Scientist: The target is the potassium transporter TrkA from Actinomycetota, possibly just one domain of it.

Its sequence is: MHIDRTTVPGSGTLHHIVTRGGIRLAVLVGRDGDRQVFVYDDAKDEPATEVLLAPDEADGLAEILHSRPIADRVRTLERRVDALIGERGS

The starting design is a 91-residue minibinder: MKSMKELFEEIFELAAKLYENALNGKPYDEELQDEIFSKVDEFMKQYGGKSISRRFFVMAVTFVRAVKKGKDKDKLKRRLDLILRFVKEAQ

Here is the predicted structure of the unmutated complex.
């Protein structure tokens, strides 16, 4: 998986992601913790789909995507998203 | 103060200048990048709640990154034309 980051001061960081399967994604991590996920069509240079996630929604998705045992969730809500989307809470 | 279309136009004009510099073999202009990003931030503060605005943001930032990475000039032109479509459709 390839990830490039572009920071726009004041607005946040845009992550450009290419999965091993060639899927192109962009994830905007806003200053307030919001996440916006953009999915591209294979042949197009503009995003086809946009998903806006509030910080708590992003955390919930991160827990689903995270490979760690669910037991670690009992102690804390802190999770790191390694593969695809966002930041975990602290 | 400025309309969404006016901000799209300003950002497009700066993006076009970045593209022209690349065509002419000039070094990547970090000050022009910073000017583009400043305008993009101004735009997002005023209009960031609209879906078209967020899509424009991604298109503009992705274009700037593509120029910096030295992407193929035909591909850069197609992306710049897509940005222009946003400007024309912003009414």
């Amino acid at each position: 998986m390839h990830i490039d980051r572009t920071t726009v001061p004041g607005s946040g960081t845009l992550h450009h992601i290419v999965t091993r399967g060639g899927i192109r994604l962009a994830v905007l991590v806003g200053r307030d913790g919001d996440r916006q996920v953009f999915v591209y069509d294979d042949a197009k240079d503009e995003p086809a789909t946009e998903v806006l996630l509030a910080p708590d929604e992003a955390d919930g998705l991160a827990e689903i995507l995270h490979s760690r045992p669910i037991a670690d969730r009992v102690r804390t809500l802190e999770r790191r998203v390694d593969a695809l989307i966002g930041e975990r809470g602290s | 103060m400025k309309s969404m279309k006016e901000l799209f136009e300003e950002i497009f004009e700066l993006a076009a200048k970045l593209y022209e510099n690349a065509l002419n073999g000039k070094p990547y202009d970090e000050e022009l990048q910073d000017e583009i990003f400043s305008k993009v931030d101004e735009f997002m503060k005023q209009y960031g709640g609209k879906s078209i605005s967020r899509r424009f943001f991604v298109m503009a930032v992705t274009f700037v990154r593509a120029v910096k990475k030295g992407k193929d000039k035909d591909k850069l032109k197609r992306r710049l034309d897509l940005i222009l479509r946003f400007v024309k459709e912003a009414q």

What is the site like?

Colleague: The target's strands present hydrophobic Val8, Leu14, Leu28 and Phe38, bordered by acidic Asp4 and Glu50 and a loop bearing Asp45 and Glu46. Every structure and binding effect we discuss is computed, not measured.

Scientist: Each variant builds on the running best, initially the starting design. True or false: F57A would boost the binder's affinity.

Colleague: False; predicted affinity drops sharply. Phe57, in binder helix 3, rests against the target's Val8, Ser11 and Leu28. With alanine, no reliable complex emerges, probably because removing the ring leaves that largely hydrophobic patch uncovered.

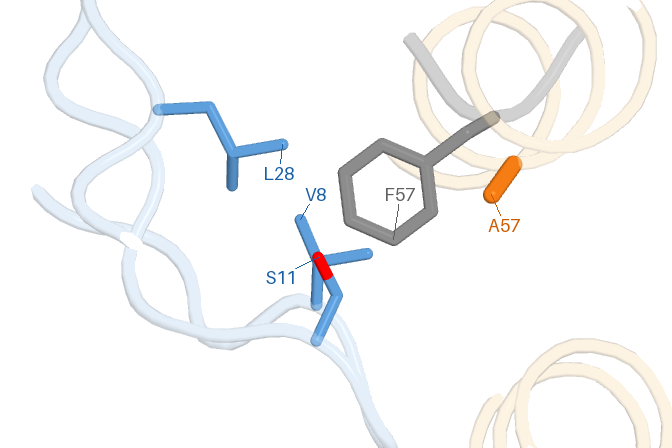
F57A beside target Val8, Ser11 and Leu28, with the old side chain gray, the new one orange and target residues blue. Dashes in these pictures mark polar contacts in a single prediction; some don't hold up in repeat predictions, and the text doesn't count them.

Scientist: True or false: relative to the running best, F86Y would favor binding.

Colleague: True, as modelled, and it carries forward. Phe86 in binder helix 4 only grazes target Glu46, whereas tyrosine hydrogen-bonds to it. The added hydroxyl suits a carboxylate and may outweigh the loss of binder Arg55's salt bridge to the same residue.

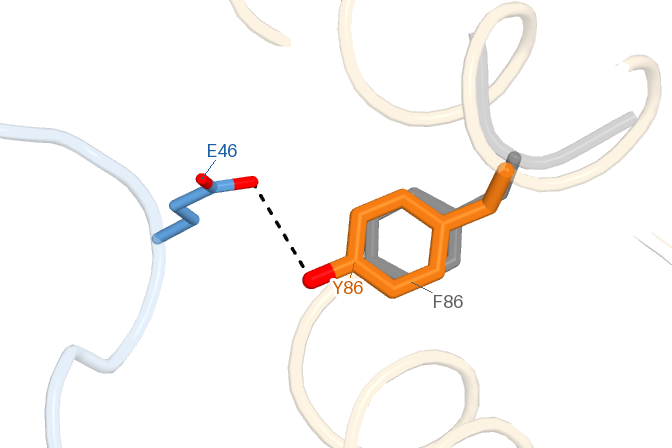
F86Y beside target Glu46.

Scientist: Would D41E, F57N and R85K together be a step backward?

Colleague: Yes, predicted binding worsens greatly. In the running best, Asp41 of helix 2 hydrogen-bonds to target Ser11, Phe57 covers its patch, and Arg85 of helix 4 pairs with target Glu46. The variant cannot be placed reliably. Losing the ring again is a likely cause, though these mutations aren't separated.

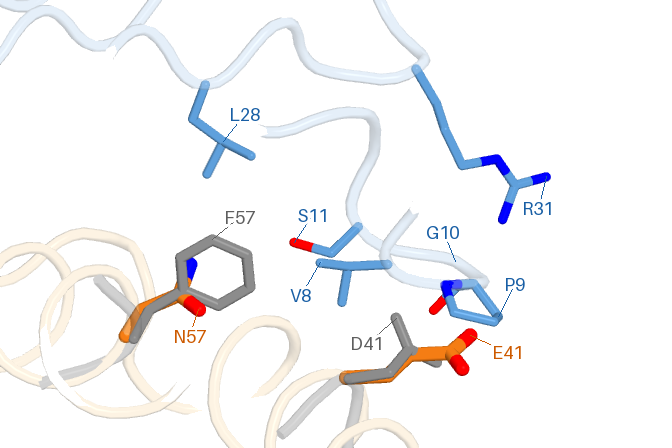
D41E and F57N near target Val8, Gly10, Ser11 and Leu28.

Scientist: Does the variant with R78Q and R85K lose or gain affinity?

Colleague: Neither, by prediction, so the running best stands. In binder helix 4, glutamine gives up Arg78's faint contact with target Asp45, while Lys85 preserves the salt bridge to target Glu46. Either positive side chain seems adequate there.

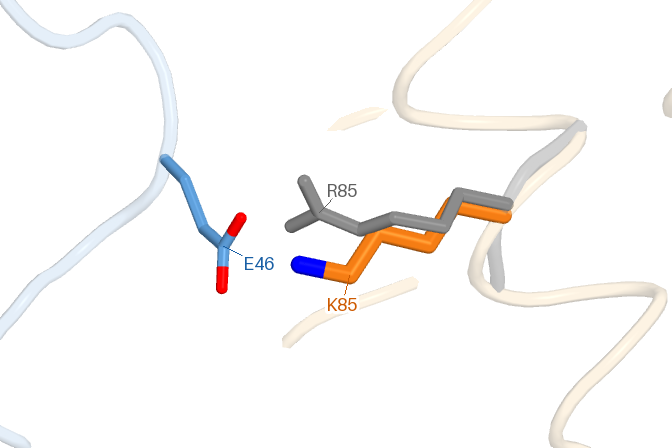
R85K beside target Glu46.

Scientist: True or false: combining F37R, R55M and V61S would raise affinity.

Colleague: False; computed affinity falls steeply, and no dependable bound arrangement appears. The binder's Phe37 in helix 2 and Val61 in helix 3 both ordinarily cover target Thr6 and Val8, while its Arg55 only skims the target around Pro47. Putting charged and polar groups in place of two hydrophobic ones plausibly spoils the packing, but no single mutation can be blamed.

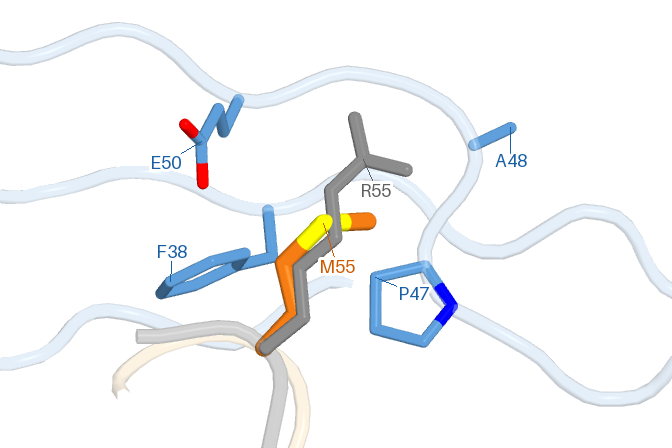
R55M near target Phe38, Pro47, Ala48 and Glu50.

Scientist: True or false: M44K would favor binding over the running best.

Colleague: True, in the prediction, and it is kept. Met44 in binder helix 2 brushes target Ser11; lysine also reaches lightly toward target Leu28 and Asp32. A positive charge near that aspartate may help, but such faint contacts don't settle the reason.

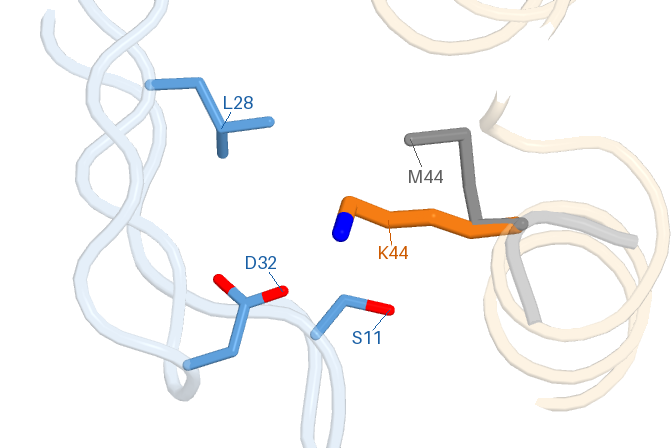
M44K near target Ser11, Leu28 and Asp32.

Scientist: Would K75R set this binder back?

Colleague: No, the prediction is more like standing still, so it is left out. Neither lysine nor arginine at this helix 4 position keeps a lasting contact with the target here.

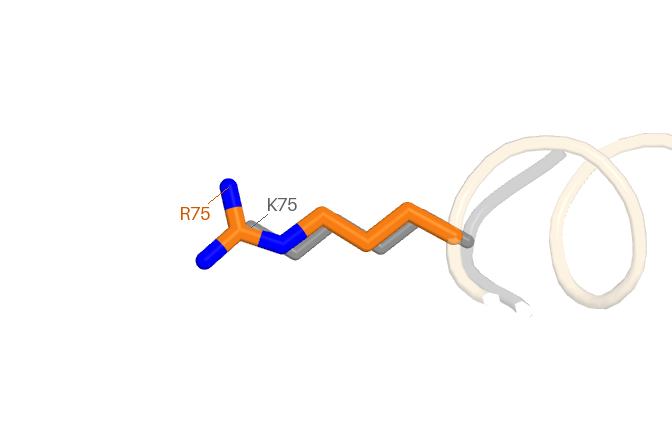
K75R, with no target residue near enough to draw.

Scientist: Does pairing V58Y with V61L gain or lose affinity?

Colleague: It loses a great deal of predicted affinity. In binder helix 3, Val58 sits against target Leu14 and Phe38. Tyrosine keeps those contacts and adds others, including hydrogen bonds to target His16 and Tyr40. But binder Leu61 holds only target Val8, losing Thr6 and Leu14. The binder's Phe37 also leaves target Thr6, and its Asp41 stops bonding to target Ser11. The extra bulk may wedge the surfaces apart.

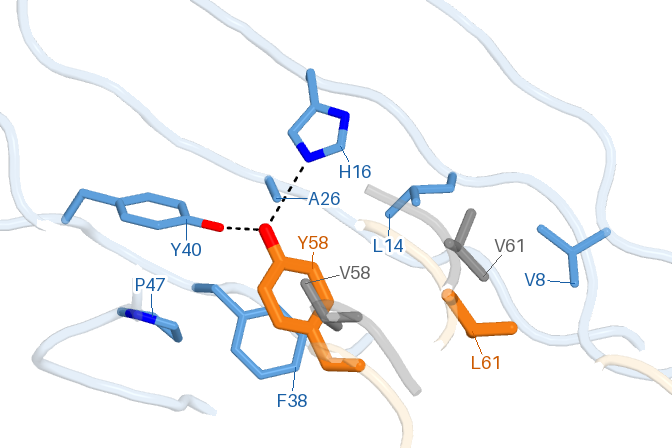
V58Y and V61L among target Val8, Leu14, His16, Phe38 and Tyr40.

Scientist: True or false: V61M alone would boost affinity.

Colleague: False; modelled affinity goes down. Like leucine, methionine retains target Val8 but loses Thr6 and Leu14, and the binder's Phe37 and Asp41 suffer the same losses as before. That suggests compact valine lets neighboring helix 2 settle against the target.

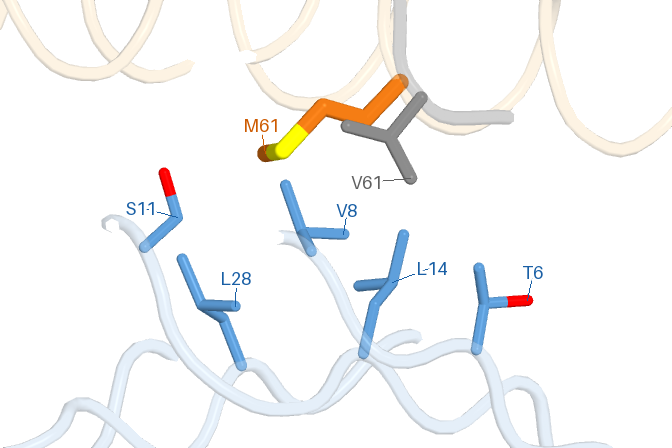
V61M near target Thr6, Val8 and Leu14.

Scientist: True or false: compared with the running best, R79Y would favor binding.

Colleague: False; predicted binding is about the same, and arginine stays. Tyrosine in binder helix 4 still leans on target Asp45 but cannot keep the salt bridge. Among other shifts, a new bridge between binder Lys44 and target Asp32 may compensate.

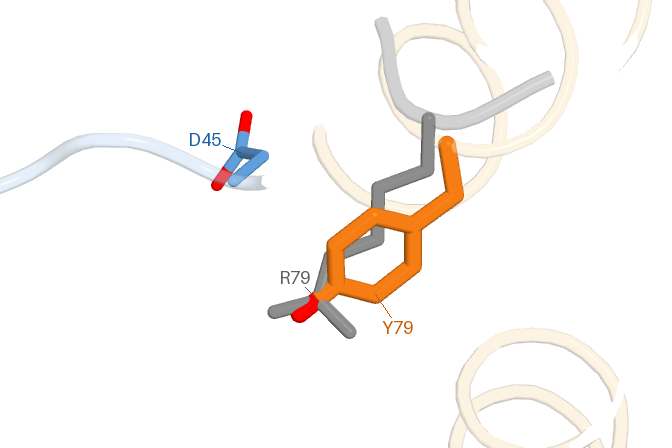
R79Y beside target Asp45.

Scientist: Would R55K be a step backward?

Colleague: No, a predicted step forward, and it joins the running best. Arg55 in binder helix 3 hydrogen-bonds to the target backbone at Pro47. Lysine bonds to the backbone at both Pro47 and Ala48 and nestles against target Pro47 and Glu50. Its smaller charged tip seems to fit this stretch better.

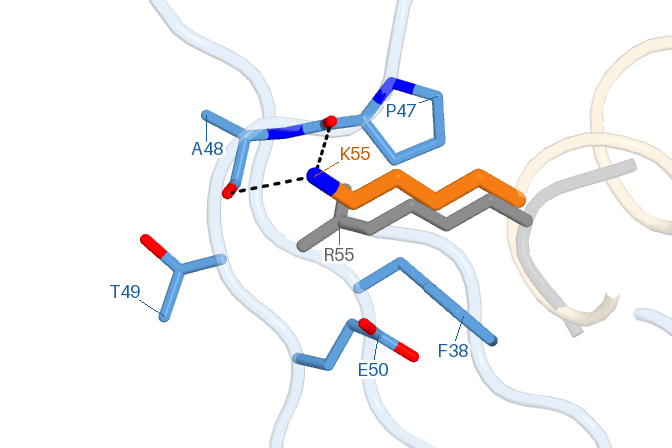
R55K near target Phe38, Pro47, Ala48 and Glu50.

Scientist: Is affinity lost or gained with R54Y plus V58S?

Colleague: Much is lost, by prediction, and the complex becomes uncertain. In the running best, Arg54 of helix 3 bridges to target Glu50 and lies against Phe38 and Leu52, while binder Val58 meets target Leu14, Phe38 and Pro47. The variant removes both a charge pair and a hydrophobic side chain; either could matter.

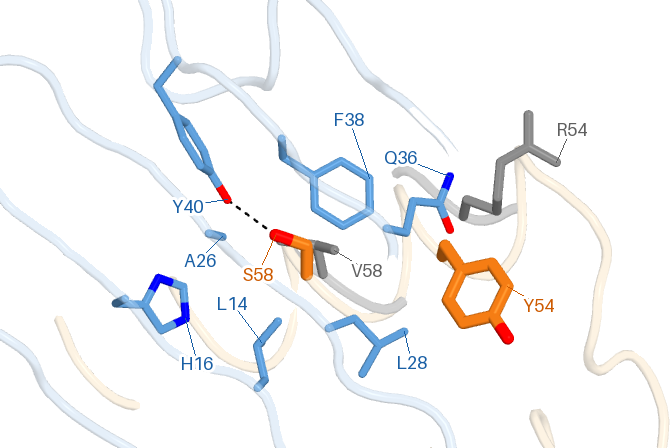
R54Y and V58S near target Leu14, Gln36 and Phe38.

Scientist: True or false: K75R would raise affinity now that the binder has Lys55.

Colleague: False; computed affinity stays level, and the running best is unchanged. Neither side chain at binder position 75 engages the target consistently.

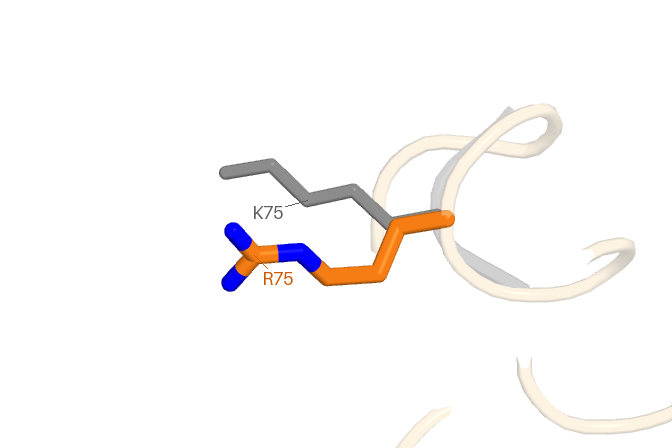
K75R, with no target residue within drawing range.

Scientist: True or false: M1G, K71E and K75R together would favor binding.

Colleague: True, as predicted, and all three carry forward. Binder positions 1 and 71 lie in loops, without stable target contacts before or after. Arg75 of the binder now forms a salt bridge with target Asp45, although it also approaches the like charge of target Arg24. The bridge may help, but K75R alone makes no clear difference, so the credit stays with the combination.

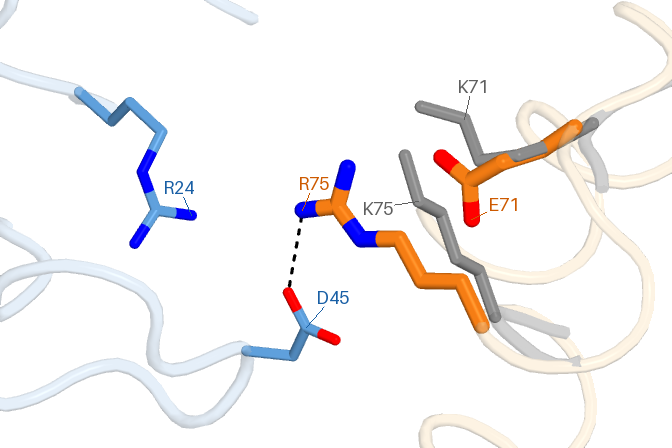
K75R and K71E with target Arg24 and Asp45.

Scientist: Would F43L with R65H be a setback?

Colleague: No, modelled binding improves, and both are kept. Arg65 in binder helix 3 forms a salt bridge with target Asp4. Histidine instead hydrogen-bonds to target Asp4 and Thr6 and lies against Asp4 and His16, so a compact polar ring may suit this edge. Binder position 43, in helix 2, has no persistent target contact either way, but neighboring Lys44 now settles onto target Ser11 and Leu28. Either mutation could contribute.

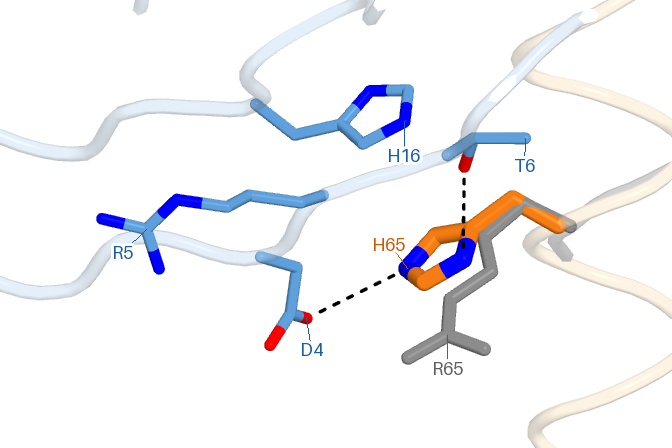
R65H near target Asp4, Thr6 and His16.

Scientist: Does the variant carrying F37V and Y86R gain or lose affinity?

Colleague: It loses heavily in the prediction. Binder Phe37 spans target Thr6, Val8 and Pro9, whereas valine reaches only Pro9. Binder Arg86 replaces tyrosine's hydrogen bond to target Glu46 with a salt bridge, and the binder's Asp41 and Lys55 lose some bonding to the target backbone. Reduced hydrophobic cover is a plausible cause, though it isn't isolated.

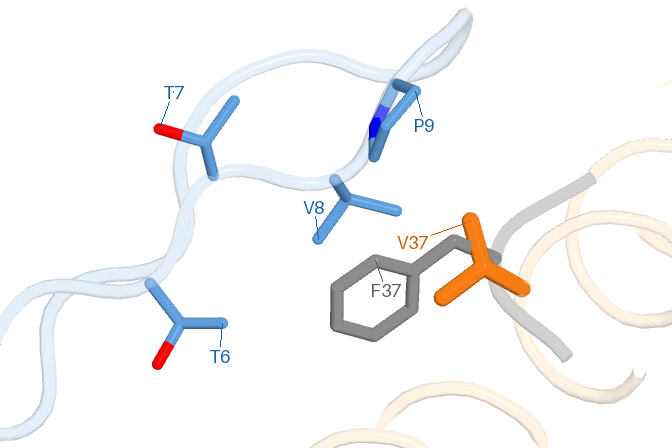
F37V near target Thr6, Val8 and Pro9.

Scientist: True or false: K44F with K55L would boost affinity.

Colleague: False; expected affinity declines. Phenylalanine at binder position 44 touches target Ser11 and Leu28, as lysine does. Binder Leu55 rests on target Phe38 and Pro47, but its side chain cannot hydrogen-bond to the backbone. That loss may explain the result, though both mutations also remove positive charge near an acidic target.

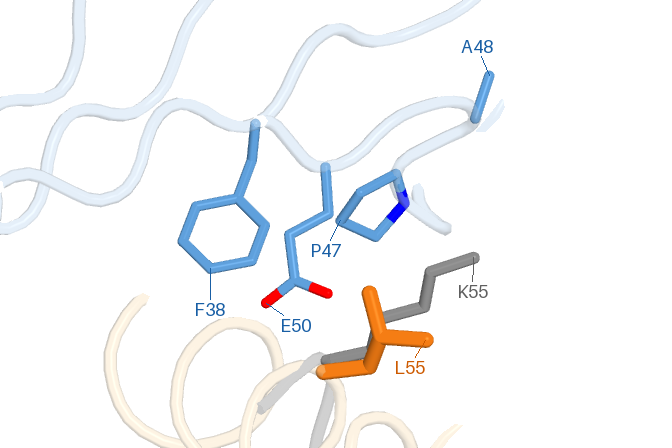
K55L near target Phe38, Pro47, Ala48 and Glu50.

Scientist: True or false: relative to the running best, M59R would favor binding.

Colleague: False; it is predicted to disfavor binding strongly. Met59 in binder helix 3 lies against target Glu46 and Pro47. Arginine keeps those contacts and bonds to the backbone of target Asp45. However, binder Lys55 loses its bond to target Pro47, and binder His65 loses its bond to target Asp4 and its contact with His16. Accommodating the larger, charged group appears to disturb the rest of the helix's fit.

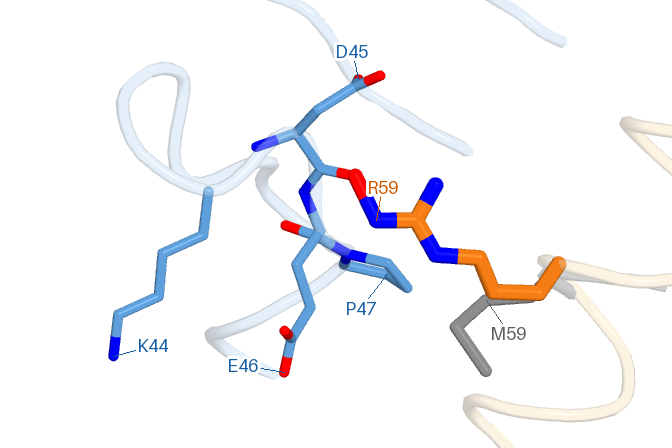
M59R near target Asp45, Glu46 and Pro47.

Scientist: Which design comes out best overall?

Colleague: The one carrying M1G, F43L, M44K, R55K, R65H, K71E, K75R and F86Y. Its predicted binding is far better than the starting design's, and its interface is modelled with confidence.

Its sequence is: GKSMKELFEEIFELAAKLYENALNGKPYDEELQDEIFSKVDELKKQYGGKSISRKFFVMAVTFVHAVKKGEDKDRLKRRLDLILRYVKEAQ

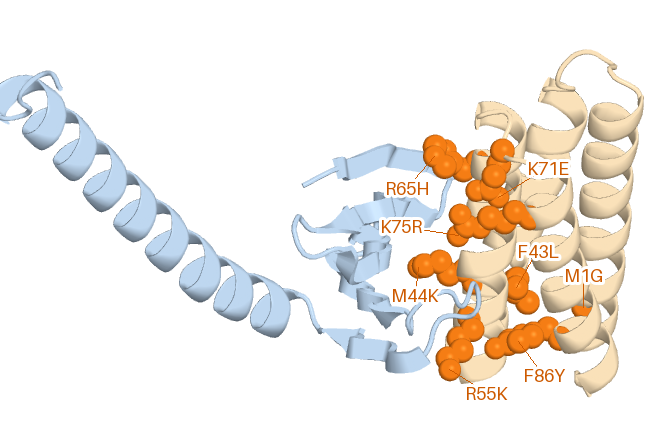
The final complex, with the target pale blue, the binder pale orange and side chains that differ from the start as orange spheres.

Scientist: So what does this target want from a binder?

Colleague: The predictions favor a hydrophobic center, with the binder's Phe37, Phe57, Val58 and Val61 covering the target's Val8, Leu14, Leu28 and Phe38. Single mutations support a large ring at binder position 57 and compact valine at 61; the case for 37 and 58 rests on combined changes.

Around that center, they favor closely fitting polar groups: binder Lys55 for the target backbone at Pro47 and Ala48, binder Tyr86 for target Glu46, and binder Lys44 near target Ser11. The best design also sets its Asp41, Arg54 and His65 against target Ser11, Glu50 and Asp4, respectively, and its Arg75 and Arg79 against target Asp45, although the charge at 79 seems dispensable.

On the binder, the predictions argue against shrinking the central rings, making the center polar, enlarging the valines, or replacing Met59 with arginine. They disfavor added hydrogen bonds that come at the expense of the surrounding fit.